# Reading an antibody interface with an ANR family regulator

The starting design is an antibody Fv modelled against a largely helical site on an ANR family transcriptional regulator from Enterobacterales. Every structure and verdict here reflects a computed prediction, and none is a laboratory measurement.

Target: MDKYHQFARIAVKAECDECYLTALQFWQKSIKTKEGYLHREWVNKRIEMCKNKIARKQKNSYQFYAK

Starting design: VH: EVQLVESGGGLVQPGGSLRLSCAASGLNLGILGMNWVRQAPGKGLEWVGEIKPKEQGSTTHYAESVKGRFTISRDDSKNSLYLQMNSLKTEDTAVYYCARNHRDLDIDTGAGNGLSPWGQGTTVTVSS VL: DIVMTQTPLSLSVTPGQPASISCKSSQSVEDDADTLLLNWVLQKPGQSPQRLIYEASNRDSGVPDRFSGSGSGTDFTLKISRVEAEDVGVYYCMQTLGNPTFGQGTKLEIK

This is the structural model for those sequences.
Amino acid sequence: MDKYHQFARIAVKAECDECYLTALQFWQKSIKTKEGYLHREWVNKRIEMCKNKIARKQKNSYQFYAK
Amino acid sequence: EVQLVESGGGLVQPGGSLRLSCAASGLNLGILGMNWVRQAPGKGLEWVGEIKPKEQGSTTHYAESVKGRFTISRDDSKNSLYLQMNSLKTEDTAVYYCARNHRDLDIDTGAGNGLSPWGQGTTVTVSS
Amino acid sequence: DIVMTQTPLSLSVTPGQPASISCKSSQSVEDDADTLLLNWVLQKPGQSPQRLIYEASNRDSGVPDRFSGSGSGTDFTLKISRVEAEDVGVYYCMQTLGNPTFGQGTKLEIK
Repeated sequence: MDKYHQFARIAVKAECDECYLTALQFWQKSIKTKEGYLHREWVNKRIEMCKNKIARKQKNSYQFYAK
Repeated sequence: EVQLVESGGGLVQPGGSLRLSCAASGLNLGILGMNWVRQAPGKGLEWVGEIKPKEQGSTTHYAESVKGRFTISRDDSKNSLYLQMNSLKTEDTAVYYCARNHRDLDIDTGAGNGLSPWGQGTTVTVSS
Repeated sequence: DIVMTQTPLSLSVTPGQPASISCKSSQSVEDDADTLLLNWVLQKPGQSPQRLIYEASNRDSGVPDRFSGSGSGTDFTLKISRVEAEDVGVYYCMQTLGNPTFGQGTKLEIK
């Protein structure tokens, strides 16, 4: 199994577990590979989704804590 | 504006215990990893330990020099990080900083792995 | 642990002149995706440390472009193209591939 699929499988598993920091890290690793370049549009969408999930958790915790 | 403020430093005798706190504003300490780093007087920076994000099980890791004596914990209800220091030695005298293991949550900056931001530090003196 | 070795340990520089700091690691600081997990940190007098450079060559937000990082494998360099008075302090390289470790620091002074 090439490095792209190794990283992508970990990232997908992490998304399924709602571990978006881990998912983000492995999507970012996957896009650096040669095969990851071929999938870059889709991987970039996954990266943005993970970033948004992490940012929402940060924002929600801040709003809750400030109340 | 993200801020980290350490507290709890002071003078303690060898063999004593002290608990440091790191309070955060503008960020949730459980979402990214957190670290303790110390600096002895006139010396460089030395990593002390870390606590992983909640989604990674909040596992902890320590430098060999403090393993077994120091414990890192996080209280999510207070958004605070702690360093429990037991069996203190004169070699533990230092300014102690908390620092976030940076992961860029702002999609415009592209910041990678590393320690940012850092707190202002709290001073621990271990002396007879 | 990965040992980080900085040279020189002290620099005295005339304002407007360049400065260069070397950092060598005892083993590669590349991760399994070829990312260089090497940072440069500045501690100005009386202040806490602040990150300048991450992943060997990327400037942190607000860091002037006169600072540049480069290197690969085990050899890294921080360059300041024109030193200014505000640049005084101690510069540390730091790796995050393993347990974080720091170089000894390089003290930059204006002469």

Numbering runs sequentially along each chain, without an antibody scheme. In CDR-H1, heavy-chain Ile31 lies against target Lys57 and Gln58. In CDR-H2, heavy-chain Glu55 hydrogen-bonds to the target backbone from Tyr20 to Thr22, while in CDR-H3, heavy-chain Ile107 meets target Lys51. Light-chain CDR-L1 covers target Lys3, Phe7, Lys29 and Lys32. This is our first working design, the running best on which each variant is built and against which it is judged.

## Heavy-chain Ile31Arg

Problem: True or false: heavy-chain Ile31Arg boosts predicted affinity.

Solution: False; predicted affinity falls sharply. Isoleucine rests against target Lys57 and Gln58, whereas arginine yields no reliable pose. A long, positive side chain probably suits this lysine-bearing surface poorly.

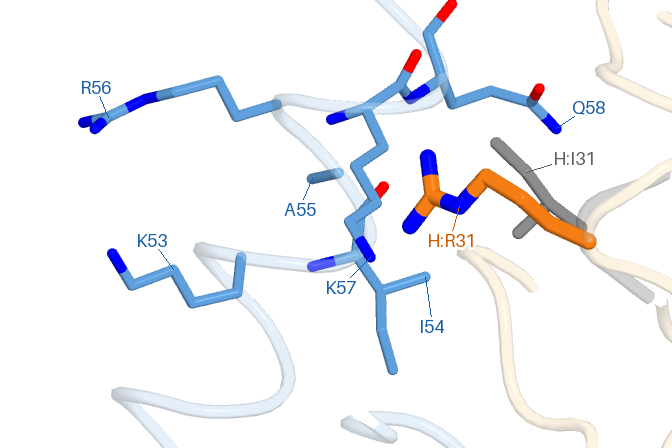
Heavy-chain Ile31Arg overlaid on the earlier pose near target Ile54, Lys57 and Gln58, with the old side chain gray, the new orange and target residues blue. Each close-up shows one of several predicted models, with close polar atoms joined by dashes; the discussion ignores those that don't recur across predictions.

## Heavy-chain Ile107Leu

Problem: Does heavy-chain Ile107Leu leave modelled binding intact?

Solution: Yes, essentially untouched. Packing against target Lys51 dwindles, while the backbone of heavy-chain Gly26 gains a hydrogen bond to target Tyr62. These changes may cancel, or neither may matter much. We keep isoleucine.

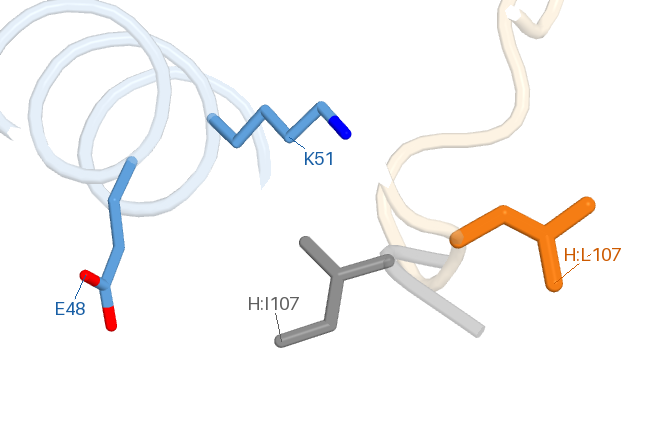
Heavy-chain Ile107Leu beside target Glu48 and Lys51.

## Heavy-chain Ile107Arg and light-chain Asp31Phe

Problem: Is the design with heavy-chain Ile107Arg and light-chain Asp31Phe predicted to bind more strongly?

Solution: No, it is predicted to be far weaker. Beforehand, the isoleucine meets target Lys51 and the aspartate grazes target Lys29; afterwards, the binder cannot be placed with confidence. Adding positive charge and removing negative charge near lysines could both hurt, but we cannot separate them.

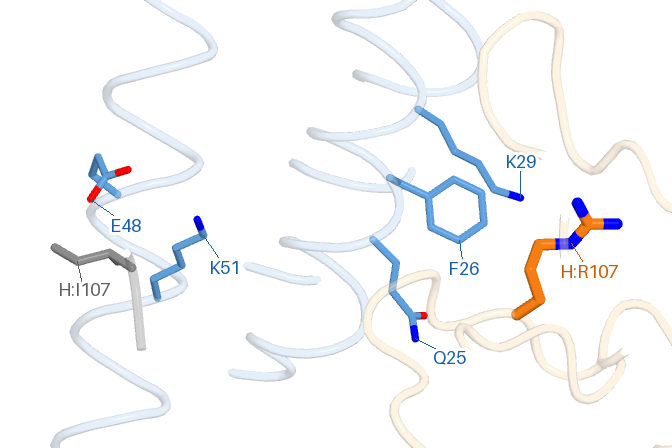
Heavy-chain Ile107Arg overlaid on the earlier pose, with target Gln25, Lys29, Glu48 and Lys51.

## Heavy-chain Leu27Ile and light-chain Thr35Val

Problem: Do heavy-chain Leu27Ile and light-chain Thr35Val weaken or strengthen the computed association?

Solution: They weaken it, and the pose becomes uncertain. The leucine only brushes target Gln58, but the threonine hydrogen-bonds to target Lys32. Valine has threonine's shape without its hydroxyl, a plausible cause that this pairing cannot establish.

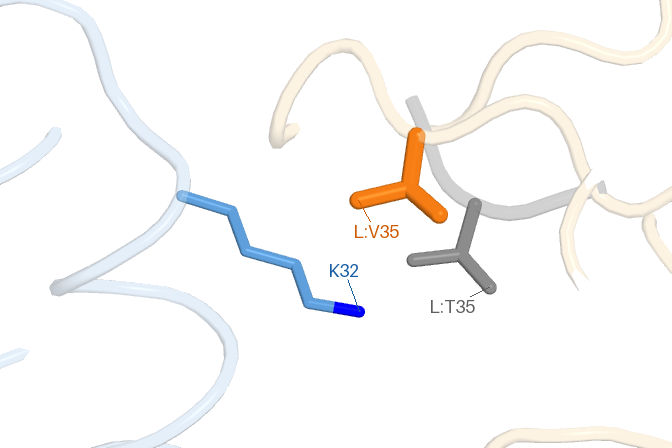
Light-chain Thr35Val beside target Lys32.

## Heavy-chain Ile31Gln

Problem: Does heavy-chain Ile31Gln leave predicted affinity intact?

Solution: No, predicted affinity drops steeply. Isoleucine's packing against target Lys57 and Gln58 gives way to an unsettled complex. Glutamine is neutral, so charge cannot explain both this result and arginine's; the position seems to need a nonpolar side chain.

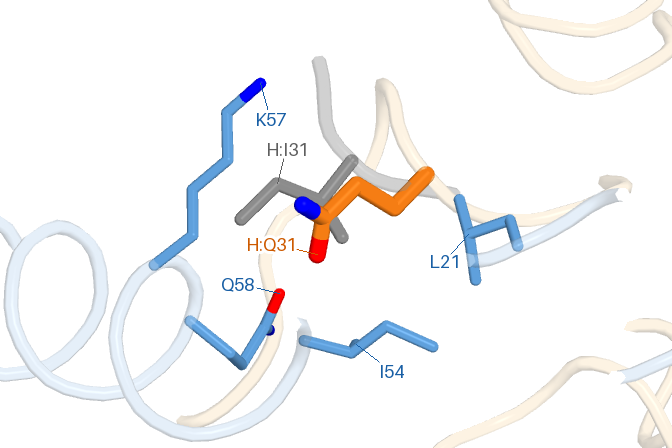
Heavy-chain Ile31Gln among target Leu21, Ile54, Lys57 and Gln58.

## Light-chain Ala33Glu

Problem: True or false: light-chain Ala33Glu raises expected affinity.

Solution: False; expected affinity goes far down. Alanine nestles against target Phe7 and Lys29, and glutamate produces no trustworthy pose. Despite the nearby lysine, a larger, charged group probably fits badly against the aromatic ring.

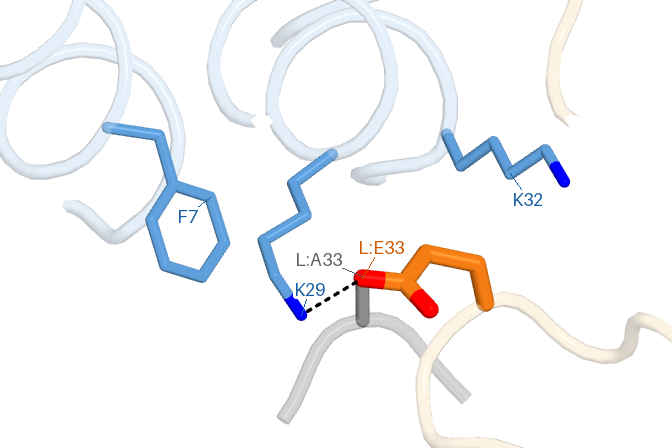
Light-chain Ala33Glu near target Phe7, Lys29 and Lys32.

## Heavy-chain Gly26Lys and Ile107Asn

Problem: Do heavy-chain Gly26Lys and Ile107Asn make a stronger predicted binder?

Solution: Yes, stronger in the prediction. Lysine lies against target Tyr62, which glycine hardly reaches, perhaps offering its hydrocarbon stem to the ring. Asparagine gives up most of isoleucine's contact with target Lys51, and heavy-chain Arg103 gains packing against target Leu24. Neither mutation earns sole credit, and both enter the working design.

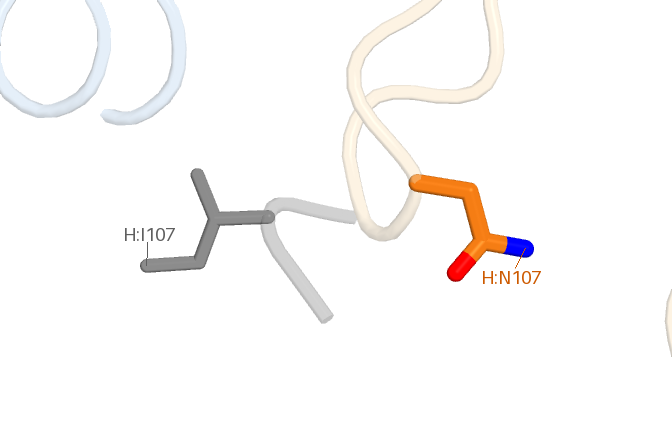
Heavy-chain Ile107Asn, with the old binder overlaid on the new pose and no target residue close enough to draw.

## Heavy-chain Gly110Ala

Problem: Does heavy-chain Gly110Ala weaken or strengthen the modelled association?

Solution: It does neither. Both residues merely skim target Gln28, so the added methyl apparently finds little to do. Glycine stays.

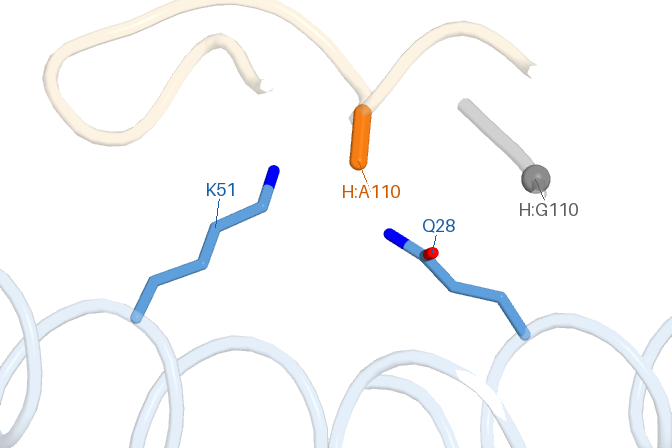
Heavy-chain Gly110Ala near target Gln28 and Lys51, with the old binder overlaid on the new pose.

## Light-chain Asp34Gln and Thr35Asp

Problem: Do light-chain Asp34Gln and Thr35Asp preserve computed affinity?

Solution: No, computed affinity drops greatly. Originally the aspartate grazes target Lys3 and the threonine hydrogen-bonds to target Lys32; the variant has no dependable pose. Both designs replacing this threonine suffer, which suggests it matters, although each carries a second mutation.

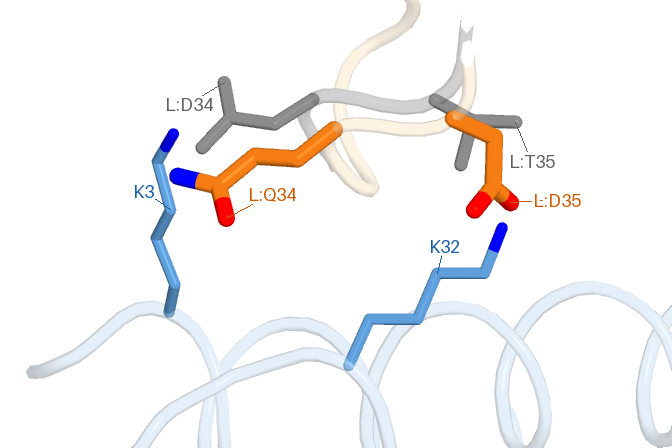
Light-chain Asp34Gln and Thr35Asp overlaid on the earlier pose beside target Lys3 and Lys32.

## Heavy-chain Ala111Thr

Problem: Does heavy-chain Ala111Thr leave predicted affinity intact?

Solution: Yes, it stays about level. Alanine has no consistent target contact, and threonine only just reaches target Gln28 and Lys32, seemingly too lightly to matter. We retain alanine.

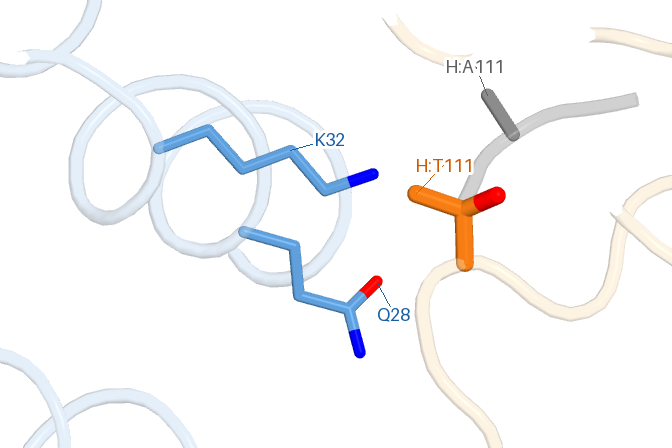
Heavy-chain Ala111Thr near target Gln28 and Lys32, with the old binder overlaid on the new pose.

## Heavy-chain Arg103Val

Problem: True or false: heavy-chain Arg103Val boosts modelled affinity.

Solution: True, modelled affinity goes up. Arginine lies across target Leu21, Leu24 and Gln25 and hydrogen-bonds to target Gln28, while valine just brushes the two leucines. The gains appear elsewhere: heavy-chain Gln56 hydrogen-bonds to target Thr22, heavy-chain Leu105 meets target Ala55, and the heavy-chain Thr109 backbone bonds to target Lys51. Removing a bulky cation may let neighbouring loops settle. Valine joins the working design.

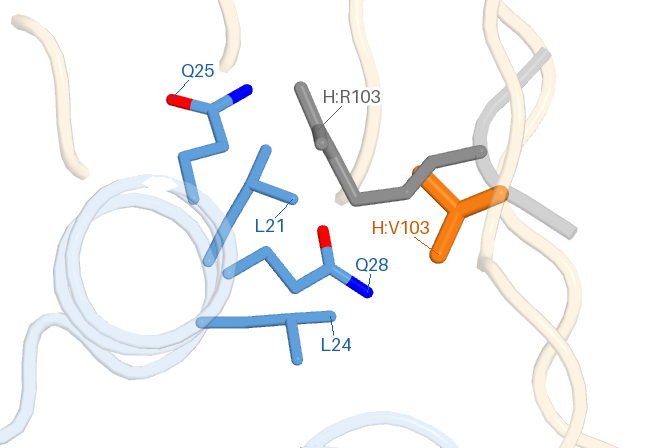
Heavy-chain Arg103Val beside target Leu21, Leu24, Gln25 and Gln28.

## Heavy-chain Glu55Tyr

Problem: Does heavy-chain Glu55Tyr leave predicted binding intact?

Solution: No, it severely impairs predicted binding. Glutamate rests on target Cys19 and Leu21 and hydrogen-bonds to the backbone of target Tyr20, Leu21 and Thr22, plus that threonine's side chain. Tyrosine leaves the pose unresolved. A helix's first turn exposes backbone NH groups, and the carboxylate probably caps them as a bulky phenol cannot.

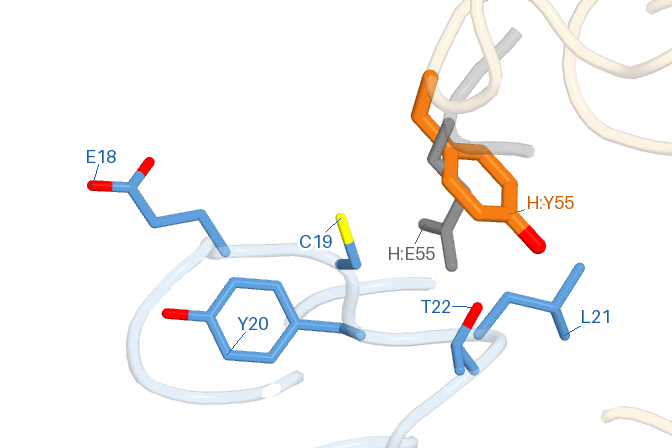
Heavy-chain Glu55Tyr beside target Glu18 through Thr22.

## Heavy-chain Asp104Asn and Leu105Asn

Problem: Is the design with heavy-chain Asp104Asn and Leu105Asn expected to bind more strongly?

Solution: No, it is expected to be weaker. Heavy-chain position 104 grazes target Lys51 either way. At 105, leucine spans target Lys51, Ile54 and Ala55, whereas asparagine keeps only a faint touch on the lysine. Backbone hydrogen bonds from heavy-chain Asn107 and Thr109 to that lysine also vanish. Lost hydrophobic packing, lost negative charge or both could be responsible.

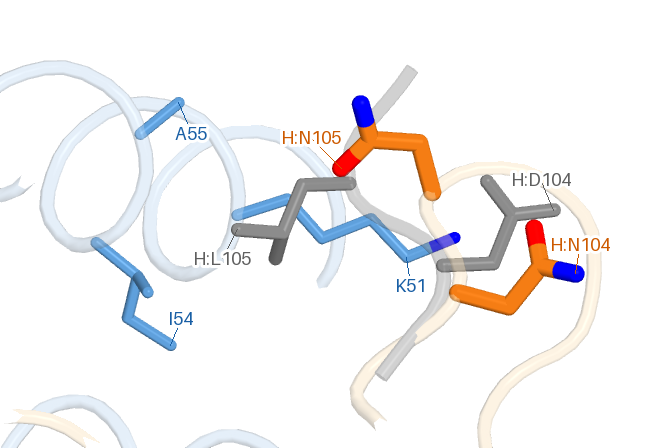
Heavy-chain Asp104Asn and Leu105Asn near target Lys51, Ile54 and Ala55.

## Heavy-chain Leu32Phe

Problem: Does heavy-chain Leu32Phe weaken or strengthen the computed association?

Solution: It strengthens it. Leucine contacts target Leu21, while phenylalanine leans on target Ile54. Heavy-chain Val103 now settles against target Leu21, and the heavy-chain Lys26 backbone hydrogen-bonds to target Gln58, although heavy-chain Leu105 loses target Ala55. The ring plausibly fills this hydrophobic patch more fully, and we carry it forward.

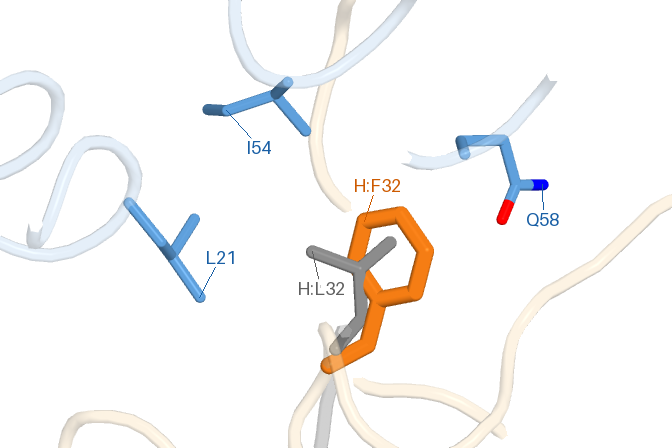
Heavy-chain Leu32Phe among target Leu21, Ile54 and Gln58.

## Heavy-chain Ile31Phe

Problem: Does heavy-chain Ile31Phe leave expected affinity intact?

Solution: No, expected affinity drops. Phenylalanine keeps isoleucine's contacts with target Lys57 and Gln58, but the hydrogen bond between the heavy-chain Lys26 backbone and target Gln58 disappears. The ring may nudge the loop aside. Taken with arginine and glutamine, this suggests that shape matters here as well as nonpolar character.

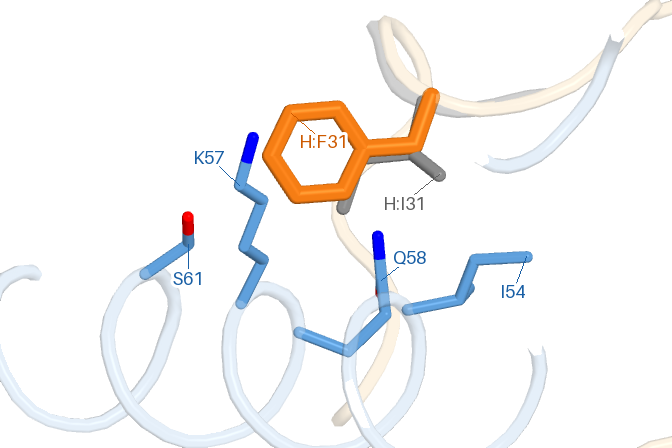
Heavy-chain Ile31Phe beside target Ile54, Lys57, Gln58 and Ser61.

## Light-chain Glu55Asp

Problem: True or false: light-chain Glu55Asp boosts predicted affinity.

Solution: False; predicted affinity stays level. This CDR-L2 glutamate forms a salt bridge with target Lys32, which the shorter aspartate scarcely reaches. Heavy-chain Ala111 gains packing against target Gln28, so either that compensates or the bridge contributes little. Glutamate remains.

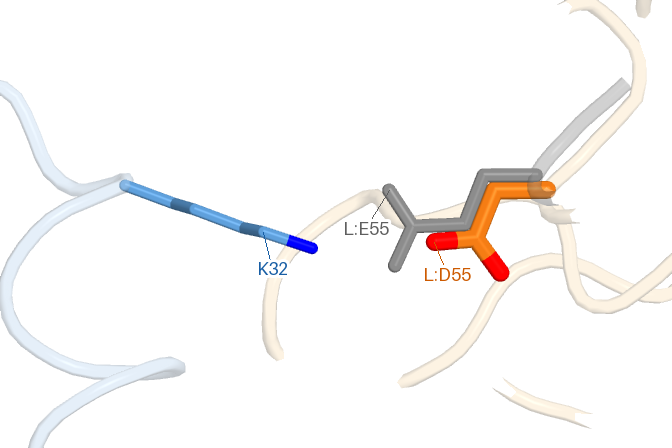
Light-chain Glu55Asp beside target Lys32.

## Heavy-chain Lys26Gly and Leu27Phe

Problem: Do heavy-chain Lys26Gly and Leu27Phe leave modelled binding intact?

Solution: No, they impair it. With glycine, the lysine's packing against target Tyr62 and backbone hydrogen bond to target Gln58 fade to glancing contacts. Heavy-chain position 27 only skims those residues before and after, and heavy-chain Phe32 loses target Ile54. This fits a useful role for the lysine without isolating it.

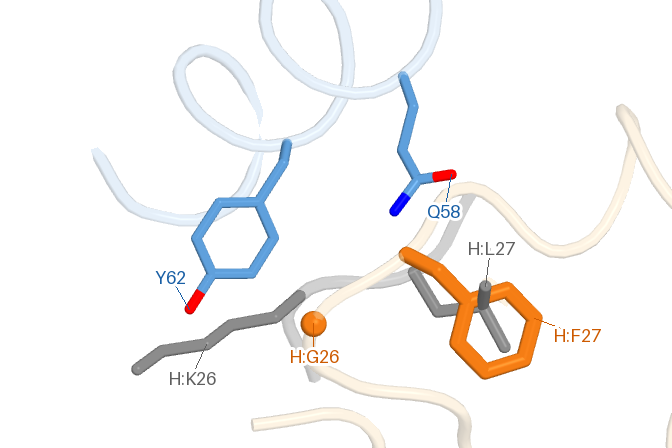
Heavy-chain Lys26Gly and Leu27Phe near target Gln58 and Tyr62.

## Heavy-chain Gly110Asp

Problem: Is the heavy-chain Gly110Asp design a stronger predicted binder?

Solution: No, it is predicted to bind about as well. Neither residue holds a lasting target contact. As with alanine, the position appears tolerant, and glycine stays.

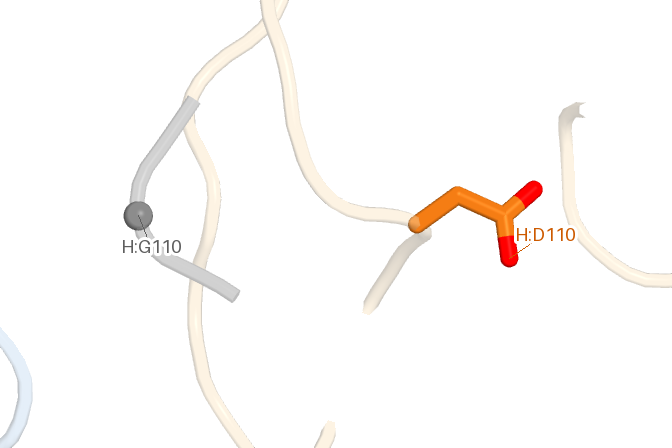
Heavy-chain Gly110Asp, with the old binder overlaid on the new pose and no target residue close enough to draw.

## What the predictions favor

The best design overall carries heavy-chain Gly26Lys, Leu32Phe, Arg103Val and Ile107Asn. It has a confidently modelled interface and is predicted to bind far better than the start.

Final design: VH: EVQLVESGGGLVQPGGSLRLSCAASKLNLGIFGMNWVRQAPGKGLEWVGEIKPKEQGSTTHYAESVKGRFTISRDDSKNSLYLQMNSLKTEDTAVYYCARNHVDLDNDTGAGNGLSPWGQGTTVTVSS VL: DIVMTQTPLSLSVTPGQPASISCKSSQSVEDDADTLLLNWVLQKPGQSPQRLIYEASNRDSGVPDRFSGSGSGTDFTLKISRVEAEDVGVYYCMQTLGNPTFGQGTKLEIK

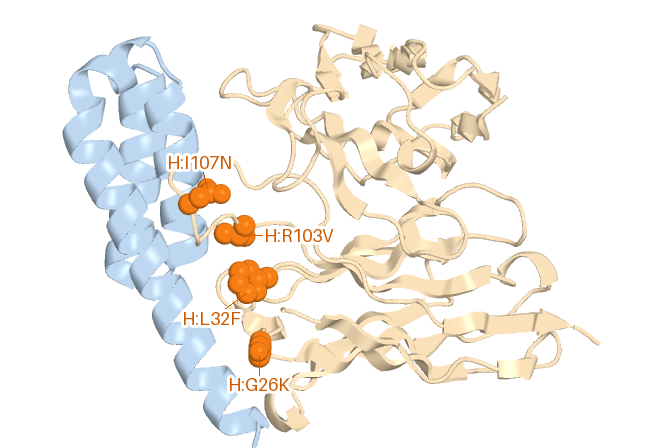
The whole final complex, with the target pale blue, the binder pale orange and side chains that differ from the start as orange spheres.

The predictions most clearly favor keeping three residues: heavy-chain Glu55, a carboxylate at the helix beginning with target Tyr20; heavy-chain Ile31, a compact hydrophobe against target Lys57 and Gln58; and light-chain Ala33, small and uncharged beside target Phe7.

Around target Leu21 and Ile54, they favor nonpolar side chains, with a ring at heavy-chain 32 and valine over arginine at heavy-chain 103. Paired mutations give less certain support to heavy-chain Lys26 against target Tyr62, heavy-chain Asp104 and Leu105 by target Lys51, and the light-chain Thr35 hydroxyl at target Lys32. The changes tried at heavy-chain 110 and 111 and light-chain 55 matter little.

The predictions argue against polar or bulky replacements at heavy-chain 31, tyrosine at heavy-chain 55, and glutamate at light-chain 33. On this lysine-rich surface, they favor a side chain that fits its spot over one that simply brings an opposite charge.